Researcher: The target is a putative addiction module antidote protein from Burkholderiales, possibly a single domain of it: MAEMFAQDSAFAADYLNDLLQDGDPADLMVALRQIAKARGGVPALAEKAHLNATQLYRTLSPSGNPELRSLTAILAAMGLRLAVQPMPVTA

The starting minibinder is: SERRVFTLRAPARMVPRAIAIARFLIRLAADEAGKPVRSYTITVEPDPDDPGKLNVTIEVELD

The two are predicted to dock like this:
């Protein structure tokens, strides 16, 4: 169970990274809202991320554009972290 | 029993990864509720508003 959850988290990270790199930003916001819903909704996520709930609702709207600090805190509350990787030299 | 529903939208090439994130969502919901997963269903349908996208719907029944 713990191993499957860790593996599922890696697949979730791959999906979110693909959306960030080559996807529609609206799809990313949809995914983040579903993760928030799964963790008890926006108020519960806001408490865990130490963010204001009203601000978090706005950030996770379809037109939301999260600030870096907010995105980092949201991901951390979901058990994920933001990371950078060098671009491959072969496209 | 308790029922939860999640929906993702993705291009067809990403649907296998969207299905993998469905397992992540199912486990998050079960952990939040403190209940085991009784069953789940994953449905993939075309998005009527965006023909290049598919909607992946996850229905979870918690014990």
């Amino acid at each position: 169970m713990a191993e499957m959850f860790a593996q599922d988290s890696a697949f979730a990270a791959d999906y979110l990274n693909d959306l960030l790199q080559d996807g529609d930003p609206a799809d990313l916001m949809v995914a983040l809202r579903q993760i928030a819903k799964a963790r008890g909704g926006v108020p519960a996520l806001a408490e865990k991320a130490h963010l204001n709930a009203t601000q978090l609702y706005r950030t996770l709207s379809p037109s939301g554009n999260p600030e870096l600090r907010s995105l980092t805190a949201i991901l951390a509350a979901m058990g994920l972290r933001l990371a950078v990787q060098p671009m491959p030299v072969t496209a | 029993s308790e029922r939860r529903v999640f929906t993702l939208r993705a291009p067809a090439r990403m649907v296998p990864r969207a299905i993998a994130i469905a397992r992540f969502l199912i486990r998050l919901a079960a952990d939040e509720a403190g209940k085991p997963v009784r069953s789940y269903t994953i449905t993939v349908e075309p998005d009527p508003d965006d023909p290049g996208k598919l909607n992946v719907t996850i229905e979870v029944e918690l014990d």

What does the site look like?

Modeller: The binder's first strand runs along target Q34 and K37, while its first helix covers a largely nonpolar surface including F11, A12, Y15 and I35. Target aspartates 8, 18, 22, 24 and 27 pair with basic binder side chains. All structures and binding effects here are computed, not measured.

Researcher: The first round combines V5->I and R27->L. Binder V5 makes a backbone hydrogen bond to target K37, and R27 a salt bridge with target D8. What happens?

Modeller: The rank is about the same, so the starting design remains the template, the best so far on which each round builds. I5 keeps the backbone bond, L27 only grazes the target, and binder D31 now meets target F5. The salt bridge seems dispensable.

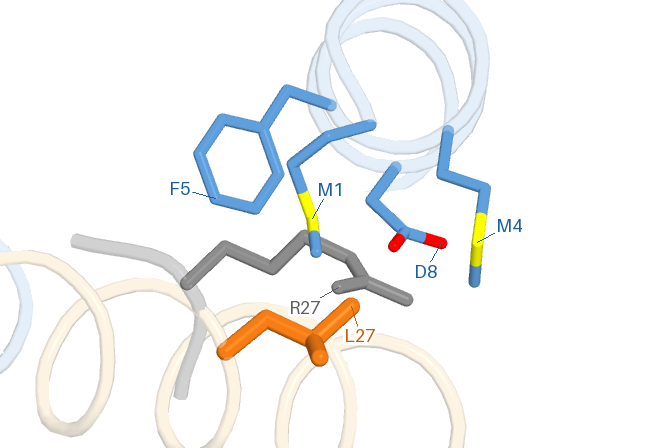
R27->L near target M1, M4, F5 and D8, with the old side chain gray, the new one orange and target residues blue. Each close-up shows one of several predicted models, with close polar atoms joined by dashes; only those that persist from model to model count as bonds in the text.

Researcher: What about R27->Y with E32->N? Binder R27 pairs with target D8, and E32 rests against target R39 and G40.

Modeller: Predicted affinity is essentially unchanged, and neither is kept. Y27 leans on target F5, perhaps offsetting the lost charge pair, while N32 makes only faint contact.

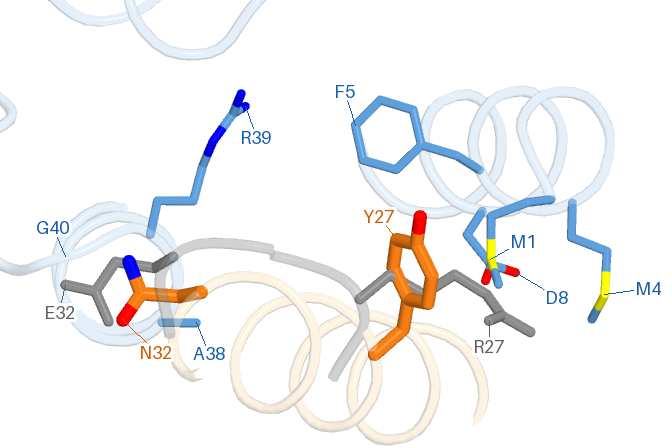
R27->Y and E32->N, with target F5, D8, R39 and G40.

Researcher: And V5->A, at the binder residue bonded to target K37?

Modeller: It ranks level with the template, which stays. The hydrogen bond persists, and since it uses the backbone, side-chain size probably matters little.

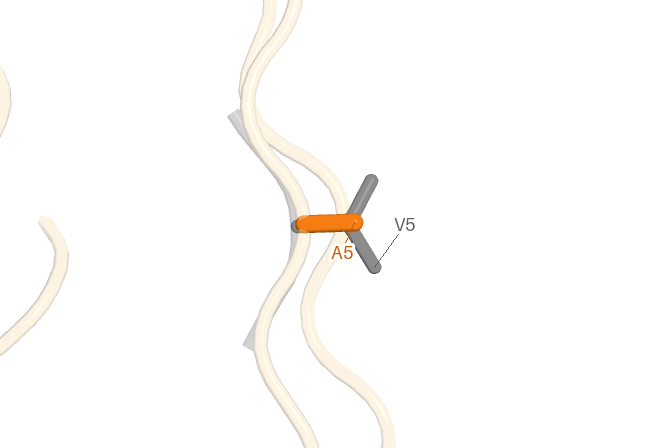
V5->A, with no target residue near enough to draw.

Researcher: Next is R9->E. Binder R9 forms salt bridges with target D24 and D27 and a backbone hydrogen bond to Y15.

Modeller: That replacement is expected to reduce affinity and is dropped. The backbone bond survives, but the salt bridges go and E9 sits near target D27. Repulsion in place of attraction is the likely cost.

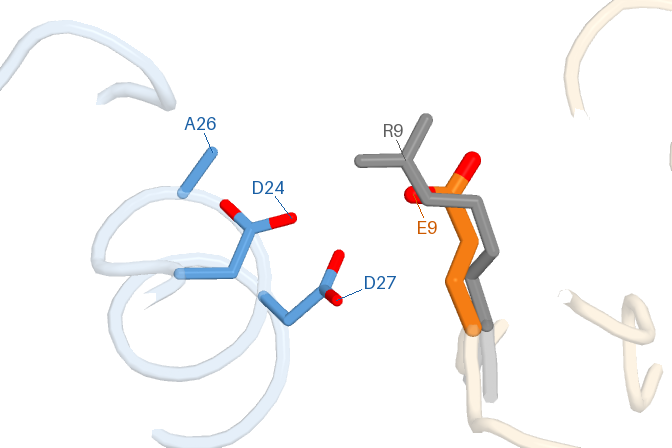
R9->E beside target D24, A26 and D27.

Researcher: How does R27->V fare, replacing the binder's partner for target D8?

Modeller: It makes no real difference to the rank, and the template stands. V27 scarcely reaches D8, so this lone replacement suggests that the salt bridge adds little.

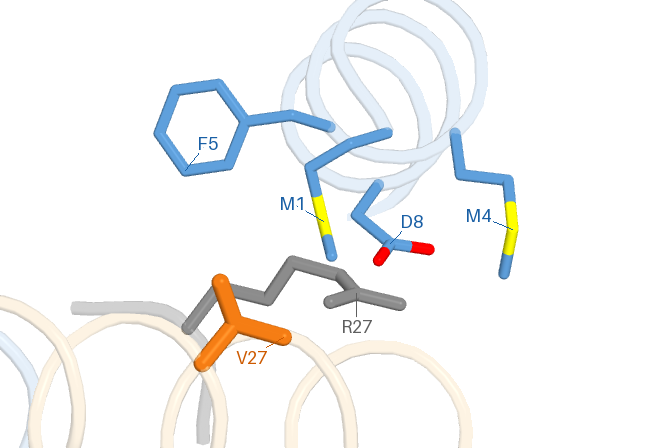
R27->V near target M4, F5 and D8.

Researcher: Binder R23 only brushes target M4 and D8. What does R23->Y do?

Modeller: It is expected to enhance affinity, and this design becomes the template. Y23 has no persistent target contact, and binder R9 loses its backbone bond to Y15, so the contacts do not explain the gain.

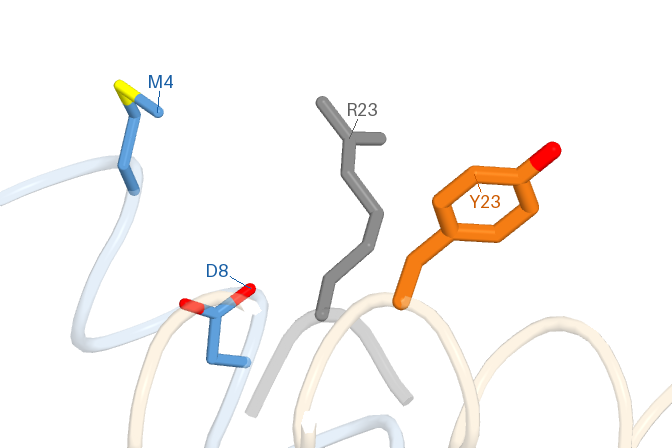
R23->Y near target M4 and D8.

Researcher: Now A10->E with E32->R. In this template, binder A10 lightly contacts target Y15 and D27, and E32 lies against G40.

Modeller: The pair ranks far lower and is discarded. No reliable bound arrangement emerges. E10 might repel target D27, or R32 might repel target R39, but their effects cannot be separated.

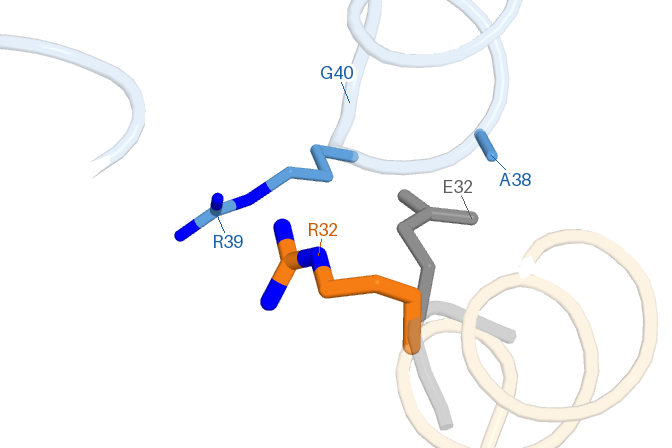
E32->R superimposed on the template's pose, with target A38, R39 and G40.

Researcher: What about I21->Q? Binder I21 sits against target F11, A12 and Y15.

Modeller: The rank holds roughly steady, and isoleucine stays. Q21 retains only the Y15 contact, which suggests that isoleucine draws little from the rest of this nonpolar patch.

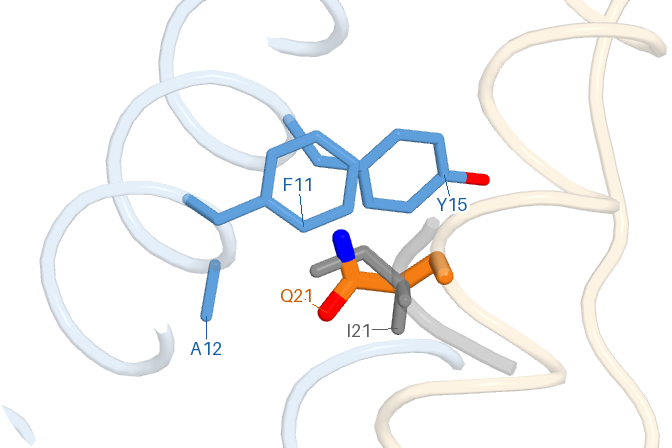
I21->Q among target F11, A12 and Y15.

Researcher: Then L28->V with A29->L. Binder L28 contacts target A38 and R39, and A29 just reaches A38.

Modeller: Together they are expected to reduce affinity, so neither is carried forward. V28 keeps those contacts and L29 settles against A38. Crowding there, or valine's poor fit to helices, could be responsible.

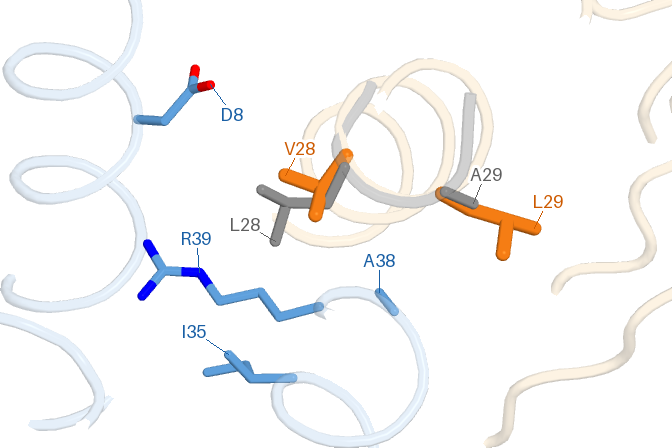
L28->V and A29->L near target I35, A38 and R39.

Researcher: Binder R17 lies against target D18 and forms a salt bridge with it. What comes of R17->V?

Modeller: A large drop in rank, with no dependable pose, so the template is retained. Valine lacks both the reach and the charge to engage D18, suggesting that this arginine helps anchor the helix.

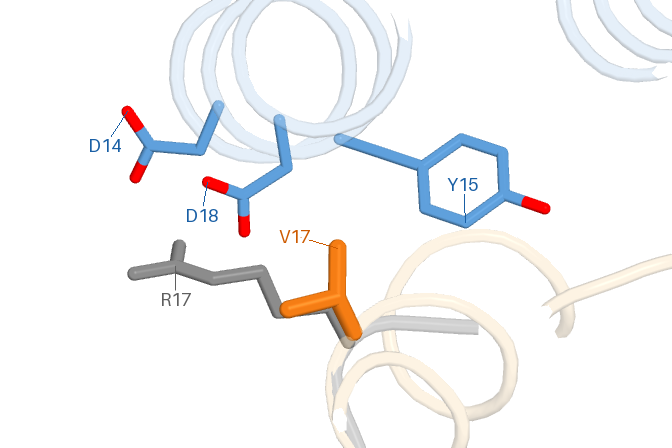
R17->V overlaid on the template's pose, with target D14, Y15 and D18.

Researcher: And L8->W with R27->N? Binder L8 nestles against target A31 and Q34, while R27 pairs with D8.

Modeller: This combination is expected to reduce affinity sharply and is set aside. Its placement on the target is uncertain. Since position 27 tolerates other replacements, an oversized tryptophan is the likelier cause, though it is not tested alone.

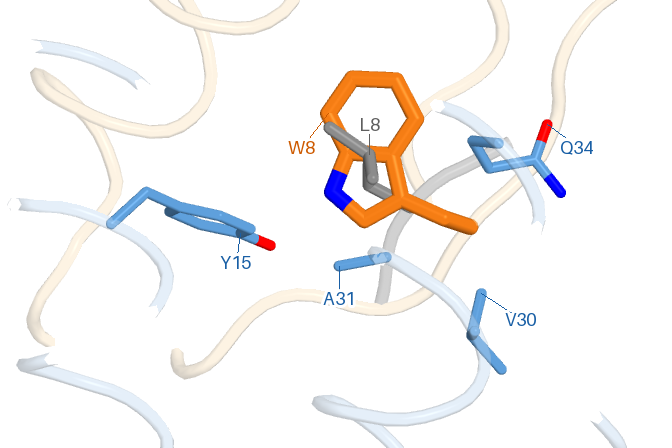
L8->W placed on the template's pose, with target Y15, V30, A31 and Q34.

Researcher: Next come I21->F and E32->N. Binder I21 touches target F11, A12 and Y15, and E32 touches G40.

Modeller: The design ranks higher, and both enter the template. F21 gives up F11 but keeps A12 and Y15 and extends to L16, A31 and I35. N32 lies against target A38 and R39, hydrogen bonding to the R39 backbone. The ring plausibly fills the nonpolar hollow better, although this round cannot divide the credit.

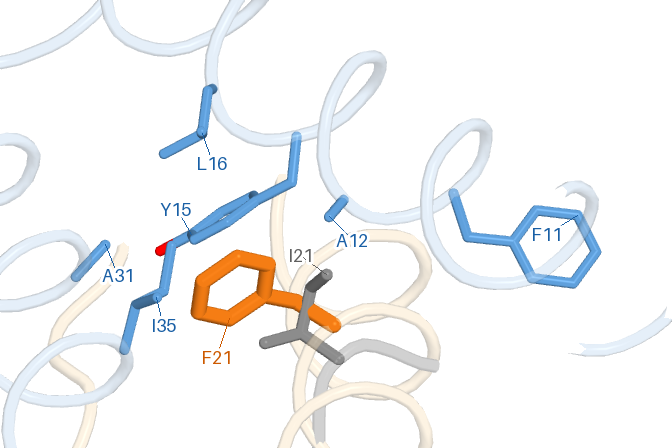
I21->F amid target A12, Y15, L16, A31 and I35.

Researcher: What does L28->A do? Binder L28 now rests on target I35, A38 and R39.

Modeller: It is expected to enhance affinity, giving a new template. A28 hardly meets A38 and R39, and binder N32 loses its hydrogen bond. Lost contacts do not explain a gain, but a small, helix-favoring residue may let the binder seat more comfortably.

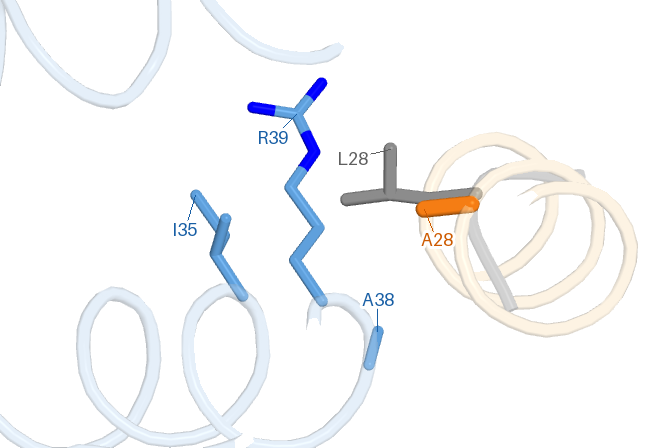
L28->A beside target I35, A38 and R39.

Researcher: How about T7->E with R27->S? Binder T7 has a backbone hydrogen bond to target Q34, and R27 its bridge to D8.

Modeller: The ranking shows no clear change, and neither is adopted. E7 preserves the bond, which needs no particular side chain, and S27 is almost out of contact with D8.

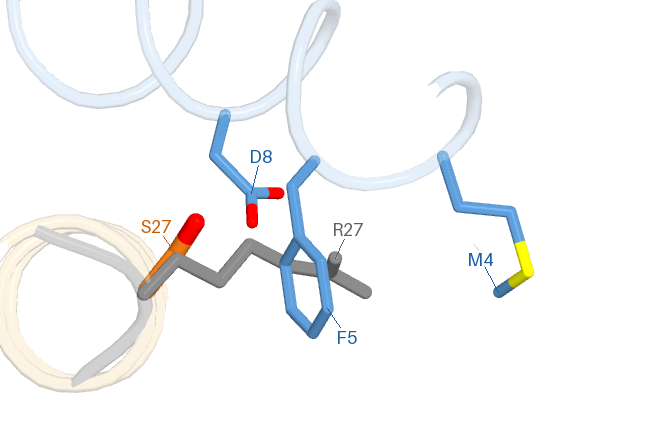
R27->S near target M4, F5 and D8.

Researcher: And T7->D with R27->S, at those same partners of target Q34 and D8?

Modeller: Expected affinity stays about level, as does the choice of template. D7 keeps the backbone bond, and here S27 hydrogen bonds to D8, to no evident benefit. Both positions appear permissive.

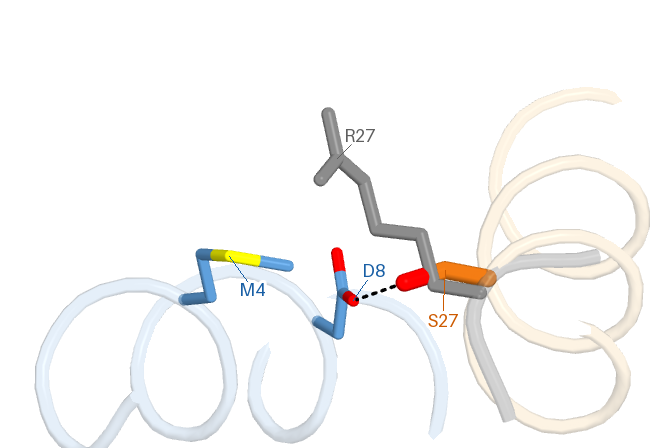
R27->S with target M4 and D8.

Researcher: What happens with F21->I? Binder F21 contacts target A12, Y15, L16, A31 and I35.

Modeller: The reversal ranks lower, so phenylalanine stays. I21 reaches only A12 and Y15, and binder N32 loses its contacts with target A38 and R39. This isolates position 21 and supports the idea that the ring's deeper reach helps.

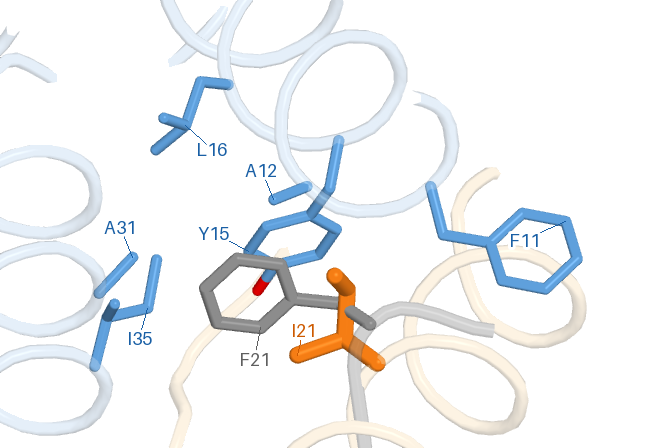
F21->I among target A12, Y15, L16, A31 and I35.

Researcher: Now R9->L with A28->I. Binder R9 bridges to target D24 and D27, and A28 skims A38 and R39.

Modeller: These are expected to reduce affinity and are not kept. L9 loses the salt bridges and makes only glancing contact. I28 presses on A38 and R39, and N32 regains its hydrogen bond. Either lost charge or added bulk could be the cost, as both fit earlier rounds.

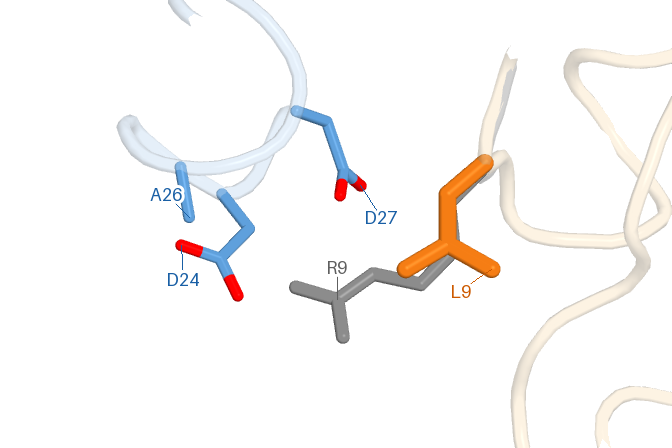
R9->L beside target D24, A26 and D27.

Researcher: Which design comes out best overall?

Modeller: The one carrying I21->F, R23->Y, L28->A and E32->N. It ranks far higher than the start, with a confidently predicted interface: SERRVFTLRAPARMVPRAIAFAYFLIRAAADNAGKPVRSYTITVEPDPDDPGKLNVTIEVELD

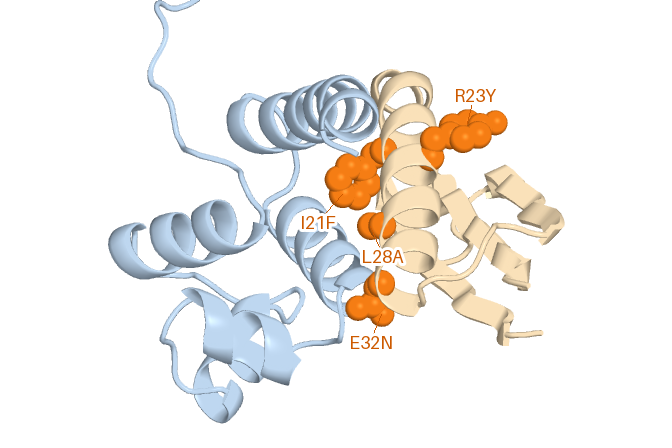
The final complex, with the target pale blue, the binder pale orange and side chains that differ from the start as orange spheres.

Researcher: So what does this target want from a binder?

Modeller: The predictions favor a nonpolar center bordered by positive charge. At binder position 21 they prefer phenylalanine, reaching between target Y15 and I35. Binder F6, L8, F24 and L25 supply the surrounding packing, though none is varied alone. Arginine is favored at 17, against target D18, and at 9, against D24 and D27. Binder R13 and K53 add further salt bridges, untested here.

Alanine is preferred at 28, and tyrosine at 23 for reasons that are unclear. N32 has no demonstrated benefit of its own. Positions 5 and 7 bond through the backbone and accept the side chains tried, and 27 does not need its charge.

The predictions argue against an acidic residue at 9, valine at 17 and leucine in place of alanine at 28. More tentatively, since these come only in pairs, they disfavor tryptophan at 8, extra bulk at 29, and glutamate at 10 with arginine at 32.